Tuning an antibody against a helix-turn-helix regulator

A tyrosine in a short loop between helices is the landmark of this site on the target, a helix-turn-helix transcriptional regulator from Nitrobacteraceae. Small alanines lie on the helix before it, and several arginines stand nearby. The binder was an antibody Fv, made of heavy-chain and light-chain variable domains. Every complex described here was a model, and every binding outcome was computed from such models rather than measured.

Target sequence: METLDSPESVRAAFSGPMVKTGRPTARPQRVEAIPGQTGRLKALRAAYGYTEAAAFARFLDIPVQTYNPFENGARLSLPVALQIVRRIPGMTLDYLYFGKPDGLPLDVARRLGLLDPPGKRSS

Starting antibody: VH: EVKLLESGPGLVAPSESLSITCTISGFSLRWDAVSWIRQPPGKGLEWLGVILPDGFTDFNSLFKSRLSITRDNSKSQVFLEMDSLQTDDTAMYYCAKMVLIGDSDYWGQGTSVTVSS VL: EIVMTQSPKFMSTSIGDRVNITCKATQNVDDFVTWYQQKPGQSPQALIFLASRRYTGVPARFTGSGSGTDFTLTINNVKSEDLADYFCLQQYSSPHTFGSGTKLEIK

The predicted pose of the binder on its target:
């Protein structure tokens, strides 16, 4: 039951900061339209030295106001996803949308922290 | 194997300029940022600035008016320039491939710069 | 600019002890905090990235925790080789900023 009607699906879509918890945020947190998307986008840009969203948007040649919503829970648009794939050799839509690392080149997967170090298992 | 090596003048007279070269190997400036950090003797670390893979530079606001970071991708080199040095600019200067995520950070061994008559 | 307030500035401890070093950010930095160890006469070496993840080869007795504004590096079962200065770094917002450092002395 993977539809929006399922309890899991509905809770994920509506699990936001409805309940105040003493958090310091200035506004309610949004539910991620695509689970894990914001974390993957932040990890990706950080892996290429873009610790700020504005710097990554500049690299993608996209206005920062167009890019920022995708790091704040809005569903990643296909045009922006394709631009990321164009500008980062070896990046895949499967990773961006589903977190699947299977098609990533080894050097890209290593940058993202998805592999053990060469010649040594993780300790 | 990722390596970074700083090369600088050692001794600089007050009011003169500093130029340090960071020579890198094992990675590409096209895809990795290089940061500059300094450490005055017996003191903490100060972030100076960064050159991003797309060539954009950013600087610590305290030093912005005196700093320039440039690179030559074909030589695998990054350059730090600092103007109007004073004695409190005496420090160890490092270049680093600093990653927020990944399998490791890499720092050069540093080059010592003394500002003295 | 985001200030990282690190404490304590100095700590003397015994082998086998547990040590906590804290960093407090003036603004939210998510988990974009890196912890560094600097042994005497050496360049800094990264221990922890993304607030809680150990770099390869870092002993399990080093653990990091926190998110948002409050971060802790914990050293369990302190060893003589842990004599060093320790620094936090935020990389959430430019300019990136280090904590002022903690000097750990082993007694």
């Amino acid at each position: 039951m993977e539809t929006l009607d399922s309890p899991e699906s509905v809770r994920a879509a509506f699990s936001g900061p409805m309940v105040k918890t003493g958090r310091p945020t200035a506004r309610p947190q949004r539910v991620e339209a695509i689970p894990g998307q914001t974390g993957r986008l932040k990890a990706l840009r950080a892996a290429y030295g873009y610790t700020e969203a504005a710097a990554f948007a500049r690299f993608l040649d996209i206005p920062v106001q167009t890019y920022n919503p995708f790091e704040n829970g809005a569903r990643l648009s296909l045009p922006v996803a394709l631009q990321i794939v164009r500008r980062i050799p070896g990046m895949t839509l499967d990773y961006l949308y589903f977190g699947k690392p299977d098609g990533l080149p080894l050097d890209v997967a290593r940058r993202l922290g998805l592999l053990d170090p060469p010649g040594k298992r993780s300790s | 194997e990722v390596k970074l090596l700083e090369s600088g003048p050692g001794l600089v007279a007050p009011s003169e300029s500093l130029s340090i070269t960071c020579t890198i190997s094992g990675f590409s400036l096209r895809w990795d940022a290089v940061s500059w950090i300094r450490q005055p003797p017996g003191k903490g670390l100060e972030w100076l600035g960064v050159i991003l893979p797309d060539g954009f530079t950013d600087f610590n606001s305290l030093f912005k008016s005196r700093l320039s970071i440039t690179r030559d991708n074909s030589k695998s080199q990054v350059f730090l320039e600092m103007d109007s040095l004073q004695t409190d600019d005496t420090a160890m200067y490092y270049c680093a491939k600093m990653v927020l995520i990944g399998d490791s950070d890499y720092w050069g061994q540093g080059t010592s710069v003394t500002v003295s008559s | 600019e985001i200030v990282m307030t690190q404490s304590p500035k100095f700590m003397s401890t015994s082998i086998g002890d547990r040590v906590n070093i804290t960093c407090k950010a003036t603004q939210n930095v998510d988990d974009f905090v890196t912890w560094y160890q600097q042994k005497p006469g050496q360049s800094p070496q990264a221990l922890i990235f993304l607030a809680s993840r150990r770099y390869t080869g870092v002993p399990a007795r080093f653990t990091g925790s926190g998110s948002g504004t409050d971060f802790t590096l914990t050293i369990n079962n302190v060893k003589s080789e842990d004599l060093a200065d320790y620094f936090c770094l935020q990389q959430y917002s430019s300019p990136h900023t280090f904590g002022s450092g903690t000097k750990l002395e082993i007694k």

Residues are numbered sequentially along each chain, not by an antibody convention. In the starting model, heavy-chain L52, P53 and D54 gathered around that tyrosine, target Y50. Heavy-chain W31 rested on target Y48 and P89, while heavy-chain L100 and I101 lay against the alanine-bearing helix. Salt bridges joined heavy-chain D32, D54 and D103 to target R111, R58 and R110, respectively, and light-chain D30 to target K42. Each candidate was built from the best design so far, called the parent, and compared with it.

1. Changing heavy-chain D to H at position 32 brought a large predicted loss. In the parent, this CDR-H1 aspartate formed a salt bridge with target R111. Histidine is bulkier and mostly neutral, so it probably could not replace that attraction. The candidate had no reliable modelled pose and was set aside.

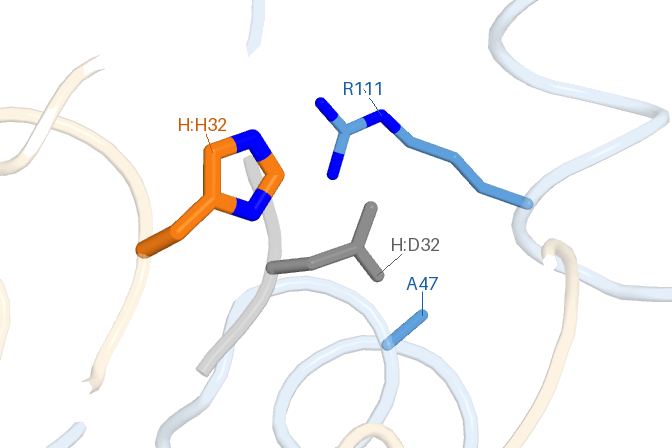
Heavy-chain D to H at position 32 near target A47 and R111, with the old side chain gray, the new one orange and target residues blue. These views use one predicted model apiece and draw its polar contacts as dashes; only those that persist from model to model count as bonds in the text.

2. With heavy-chain L to I at position 52, predicted affinity fell sharply. The CDR-H2 leucine had packed against target Y50. Isoleucine is the same size and similarly hydrophobic, but it branches closer to the backbone, which may have spoiled the fit against the ring. Its placement was too uncertain to confirm this, and the parent was kept.

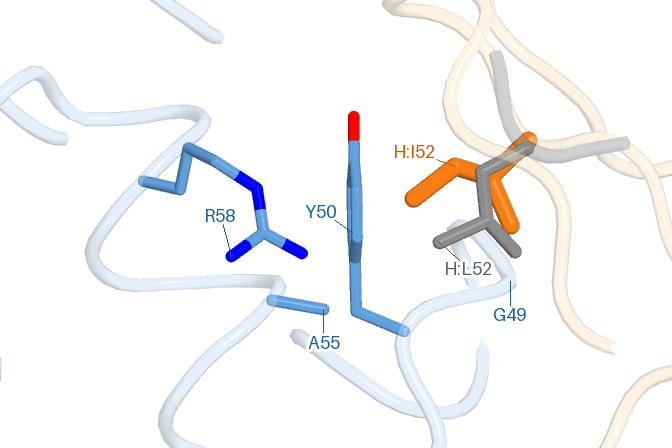
Heavy-chain L to I at position 52, beside target G49, Y50, A55 and R58.

3. The candidate with heavy-chain L to G at position 52 underperformed badly in silico. Glycine removed the side chain that had met target Y50, and it also allows a backbone more freedom. Either effect could have contributed, though no dependable complex emerged to distinguish them. Leucine stayed.

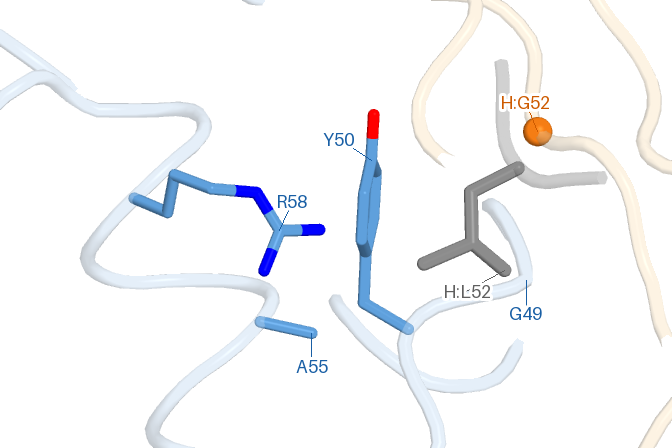
Heavy-chain L to G at position 52, overlaid on the parent's pose with target G49, Y50, A55 and R58.

4. Changing heavy-chain D to S at position 32 reduced predicted binding. Serine is small and can form hydrogen bonds, but it has no charge to pair with target R111, and the model did not settle on a convincing pose. The loss was milder than with histidine. Together, the two results suggested that the negative charge mattered, so aspartate was retained.

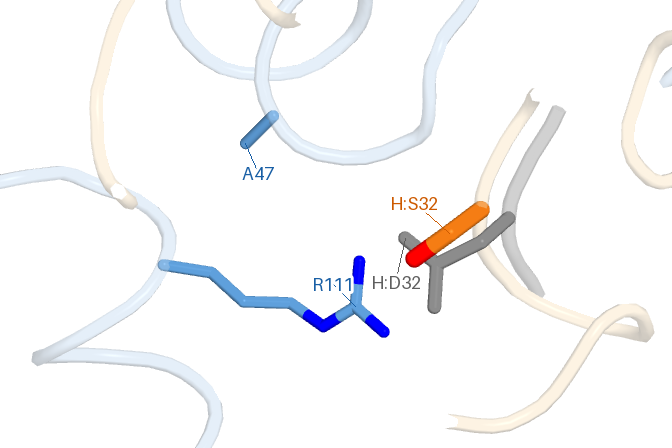
Heavy-chain D to S at position 32, near target A47 and R111.

5. For heavy-chain L to H at position 52, the predicted loss was large. A flat, polar ring replaced the aliphatic side chain that had lain against target Y50, and the antibody could no longer be placed with confidence. Filling the space was apparently not enough, and the change was dropped.

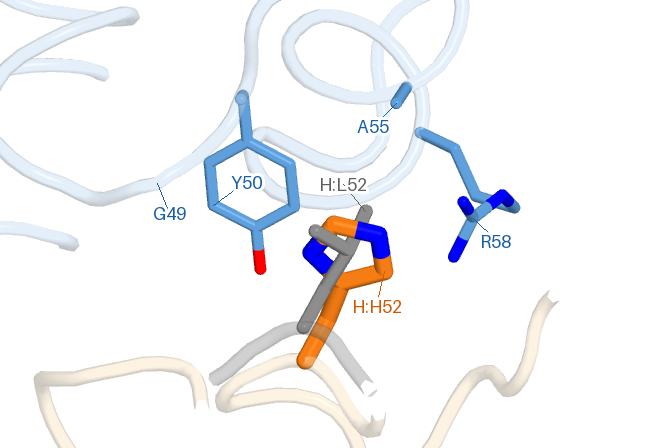
Heavy-chain L to H at position 52, shown with target G49, Y50, A55 and R58.

6. Changing heavy-chain F to R at position 56 gave a predicted gain. The CDR-H2 phenylalanine had packed against target R58, and the arginine did so too, while bringing a second positive charge close. Arginines can stack despite their repulsion, particularly where water or an acidic group is near, but these contacts did not explain the gain. This candidate became the parent.

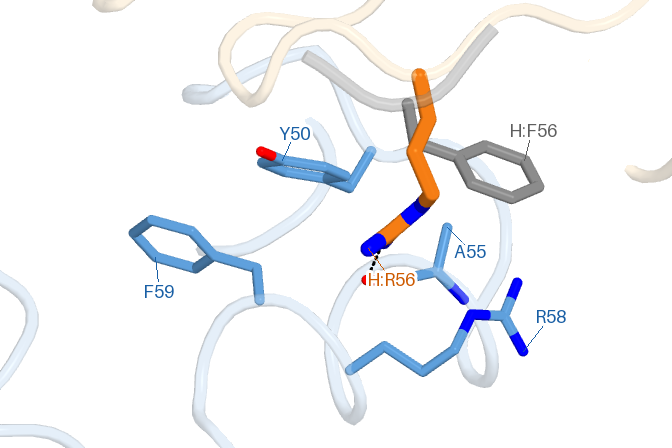
Heavy-chain F to R at position 56, among target Y50, A55, R58 and F59.

7. After heavy-chain P to Y at position 53, predicted binding was greatly reduced. Proline had pressed its compact ring against target Y50, and it also restricts the backbone of a loop. Tyrosine may have crowded the site or relaxed the shape of CDR-H2, although the pose was too doubtful to show either. Proline was kept.

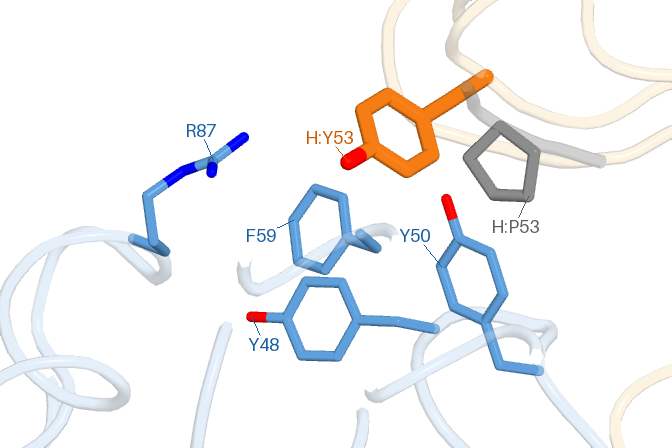
Heavy-chain P to Y at position 53, overlaid on the parent's pose with target Y48, Y50, F59 and R87.

8. Changing light-chain S to R at position 94 made predicted affinity fall steeply. In the parent, this CDR-L3 residue had a backbone hydrogen bond with target E52. An arginine near a glutamate could in principle add a salt bridge, but no trustworthy pose was found. The long side chain may have lacked room, and the candidate was discarded.

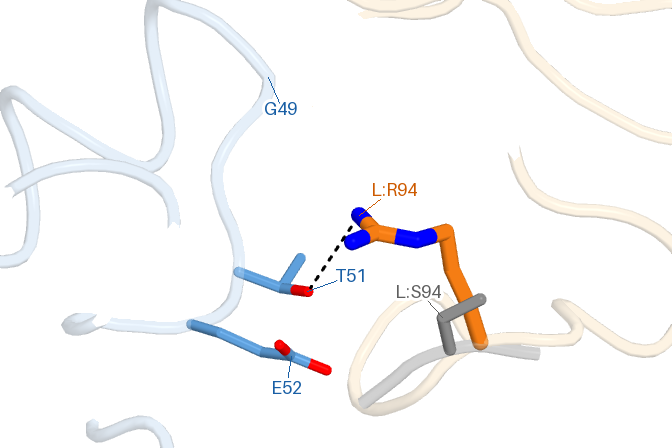
Light-chain S to R at position 94, next to target G49, T51 and E52.

9. The candidate with light-chain F to R at position 32 outperformed the parent in silico. The CDR-L1 phenylalanine had only grazed target K42, R45 and T51, and the arginine made no lasting contact with the target. The antibody as a whole shifted, however. Heavy-chain P53 gained packing against target F59, heavy-chain I101 gained packing against target A47, and heavy-chain D54 added a hydrogen bond to target Y50. Meanwhile, light-chain D30 lost its salt bridge to target K42, and light-chain S94 and H96 lost hydrogen bonds to target E52 and T51. The benefit therefore seemed indirect, with light-chain contacts traded for a closer heavy-chain fit. The change was carried forward.

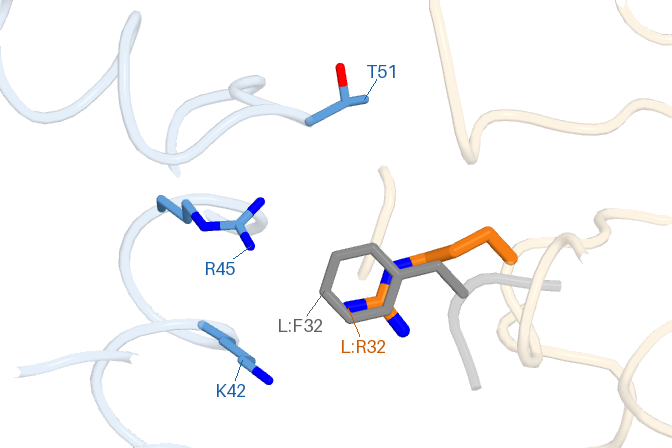
Light-chain F to R at position 32, shown with target K42, R45 and T51.

10. Changing heavy-chain G to A at position 102 left predicted binding essentially unchanged. Both residues merely brushed target R110, R111 and G113 from CDR-H3, so the added methyl group appeared to be tolerated without finding useful work. Elsewhere, heavy-chain P53 lost its packing against target F59. The parent remained in place.

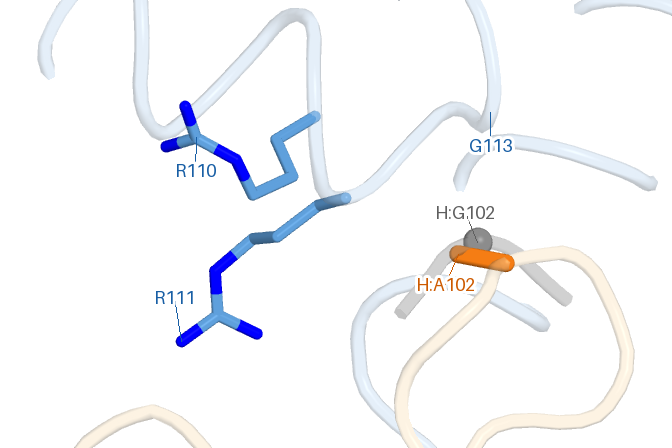
Heavy-chain G to A at position 102, near target R110, R111 and G113.

11. With heavy-chain W to E at position 31, there was a large predicted loss. The CDR-H1 tryptophan had spread across target Y48, F59 and P89, and had a backbone hydrogen bond with target R111. Glutamate offered a charge in place of that broad ring, probably a poor match for a hydrophobic patch even with arginines nearby. No credible pose resulted, and tryptophan stayed.

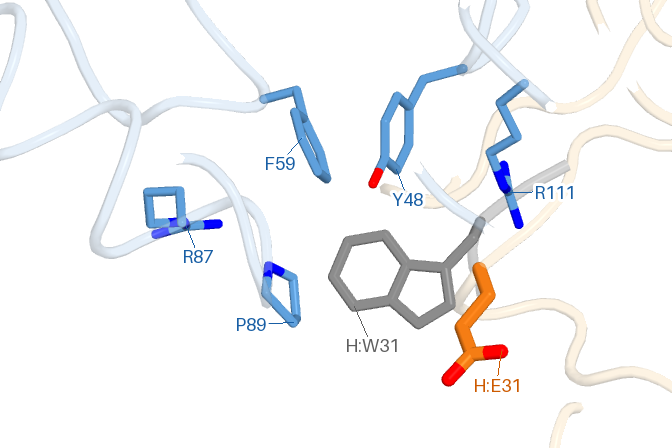
Heavy-chain W to E at position 31, among target Y48, F59, R87, P89 and R111.

12. Changing heavy-chain L to F at position 52 caused a steep fall in predicted affinity. Phenylalanine kept the hydrophobic character of the residue facing target Y50, yet left the pose uncertain, and it was not adopted. Isoleucine, glycine, histidine and phenylalanine had now all fared much worse than leucine, suggesting that this position depended on a particular shape.

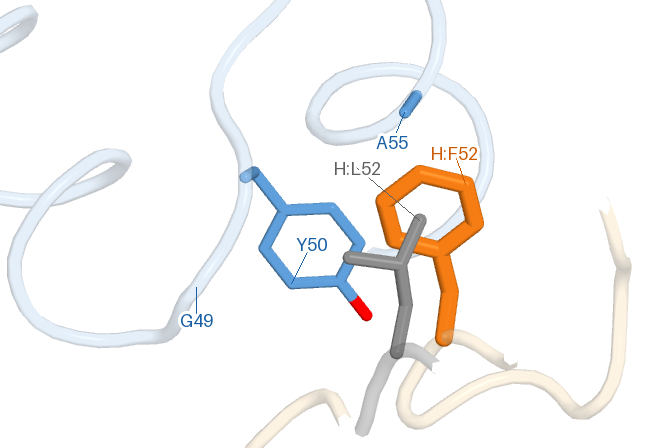
Heavy-chain L to F at position 52, beside target G49, Y50 and A55.

13. For heavy-chain L to I at position 100, predicted affinity rose. The CDR-H3 leucine had packed against target A46, G49 and T51, whereas isoleucine touched A46 and G49 without reaching T51. Its earlier branch may have suited this shallow surface or steadied the loop, though the contacts alone did not account for the gain. The same exchange had been costly at heavy-chain position 52, showing how much its effect depended on the surroundings. This candidate became the parent.

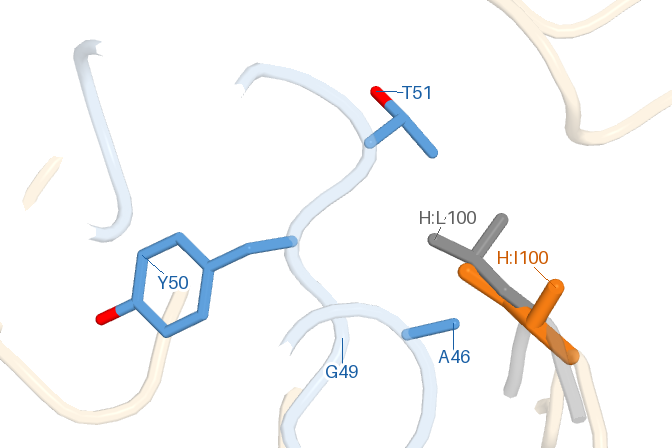
Heavy-chain L to I at position 100, with target A46, G49, Y50 and T51.

14. The candidate with heavy-chain A to L at position 33 underperformed by a wide margin in silico. The CDR-H1 alanine had made only glancing contact with target Y48 and G49. Leucine packed against G49, but heavy-chain D103 lost its packing against target R110. The extra bulk may have wedged the surfaces apart, so alanine was retained.

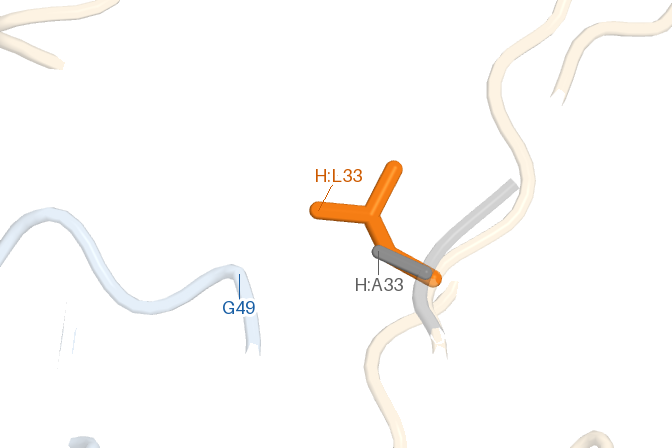
Heavy-chain A to L at position 33, next to target G49.

The best design overall was candidate 13, which combined heavy-chain F to R at position 56, light-chain F to R at position 32 and heavy-chain L to I at position 100. Its predicted binding was far better than that of the starting antibody, and its interface was modelled with confidence.

Final antibody: VH: EVKLLESGPGLVAPSESLSITCTISGFSLRWDAVSWIRQPPGKGLEWLGVILPDGRTDFNSLFKSRLSITRDNSKSQVFLEMDSLQTDDTAMYYCAKMVIIGDSDYWGQGTSVTVSS VL: EIVMTQSPKFMSTSIGDRVNITCKATQNVDDRVTWYQQKPGQSPQALIFLASRRYTGVPARFTGSGSGTDFTLTINNVKSEDLADYFCLQQYSSPHTFGSGTKLEIK

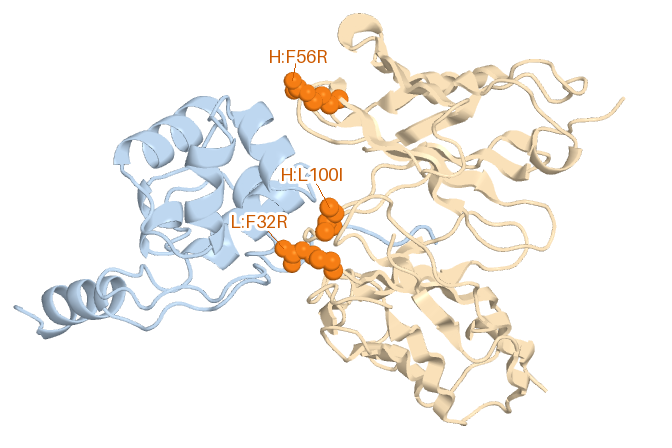
The whole final complex, with the target pale blue, the antibody pale orange and side chains that differ from the start as orange spheres.

The predictions favored an interface carried mainly by the heavy chain. Around target Y50, they called for leucine at heavy-chain 52 and proline at 53, with heavy-chain D54 supplying hydrogen bonds. They favored a broad tryptophan ring at heavy-chain 31 for target Y48, F59 and P89, and a negative charge at heavy-chain 32 for target R111. Isoleucine was preferred at heavy-chain 100, against target A46 and G49. The untested heavy-chain I101 covered target A43, A46, A47 and L112, and heavy-chain D103, also untested, rested on target R110.

At the edges, the models preferred arginine to phenylalanine at heavy-chain 56 and light-chain 32, although neither arginine formed a salt bridge with the target. The light chain contributed modestly, with its H96 against target T51 and its R53 hydrogen-bonded to the backbone of target G113. The changes to avoid, as predicted, were reshaping heavy-chain L52, neutralizing heavy-chain D32, replacing heavy-chain W31 with an acid, and putting large side chains at heavy-chain 33, heavy-chain 53 or light-chain 94.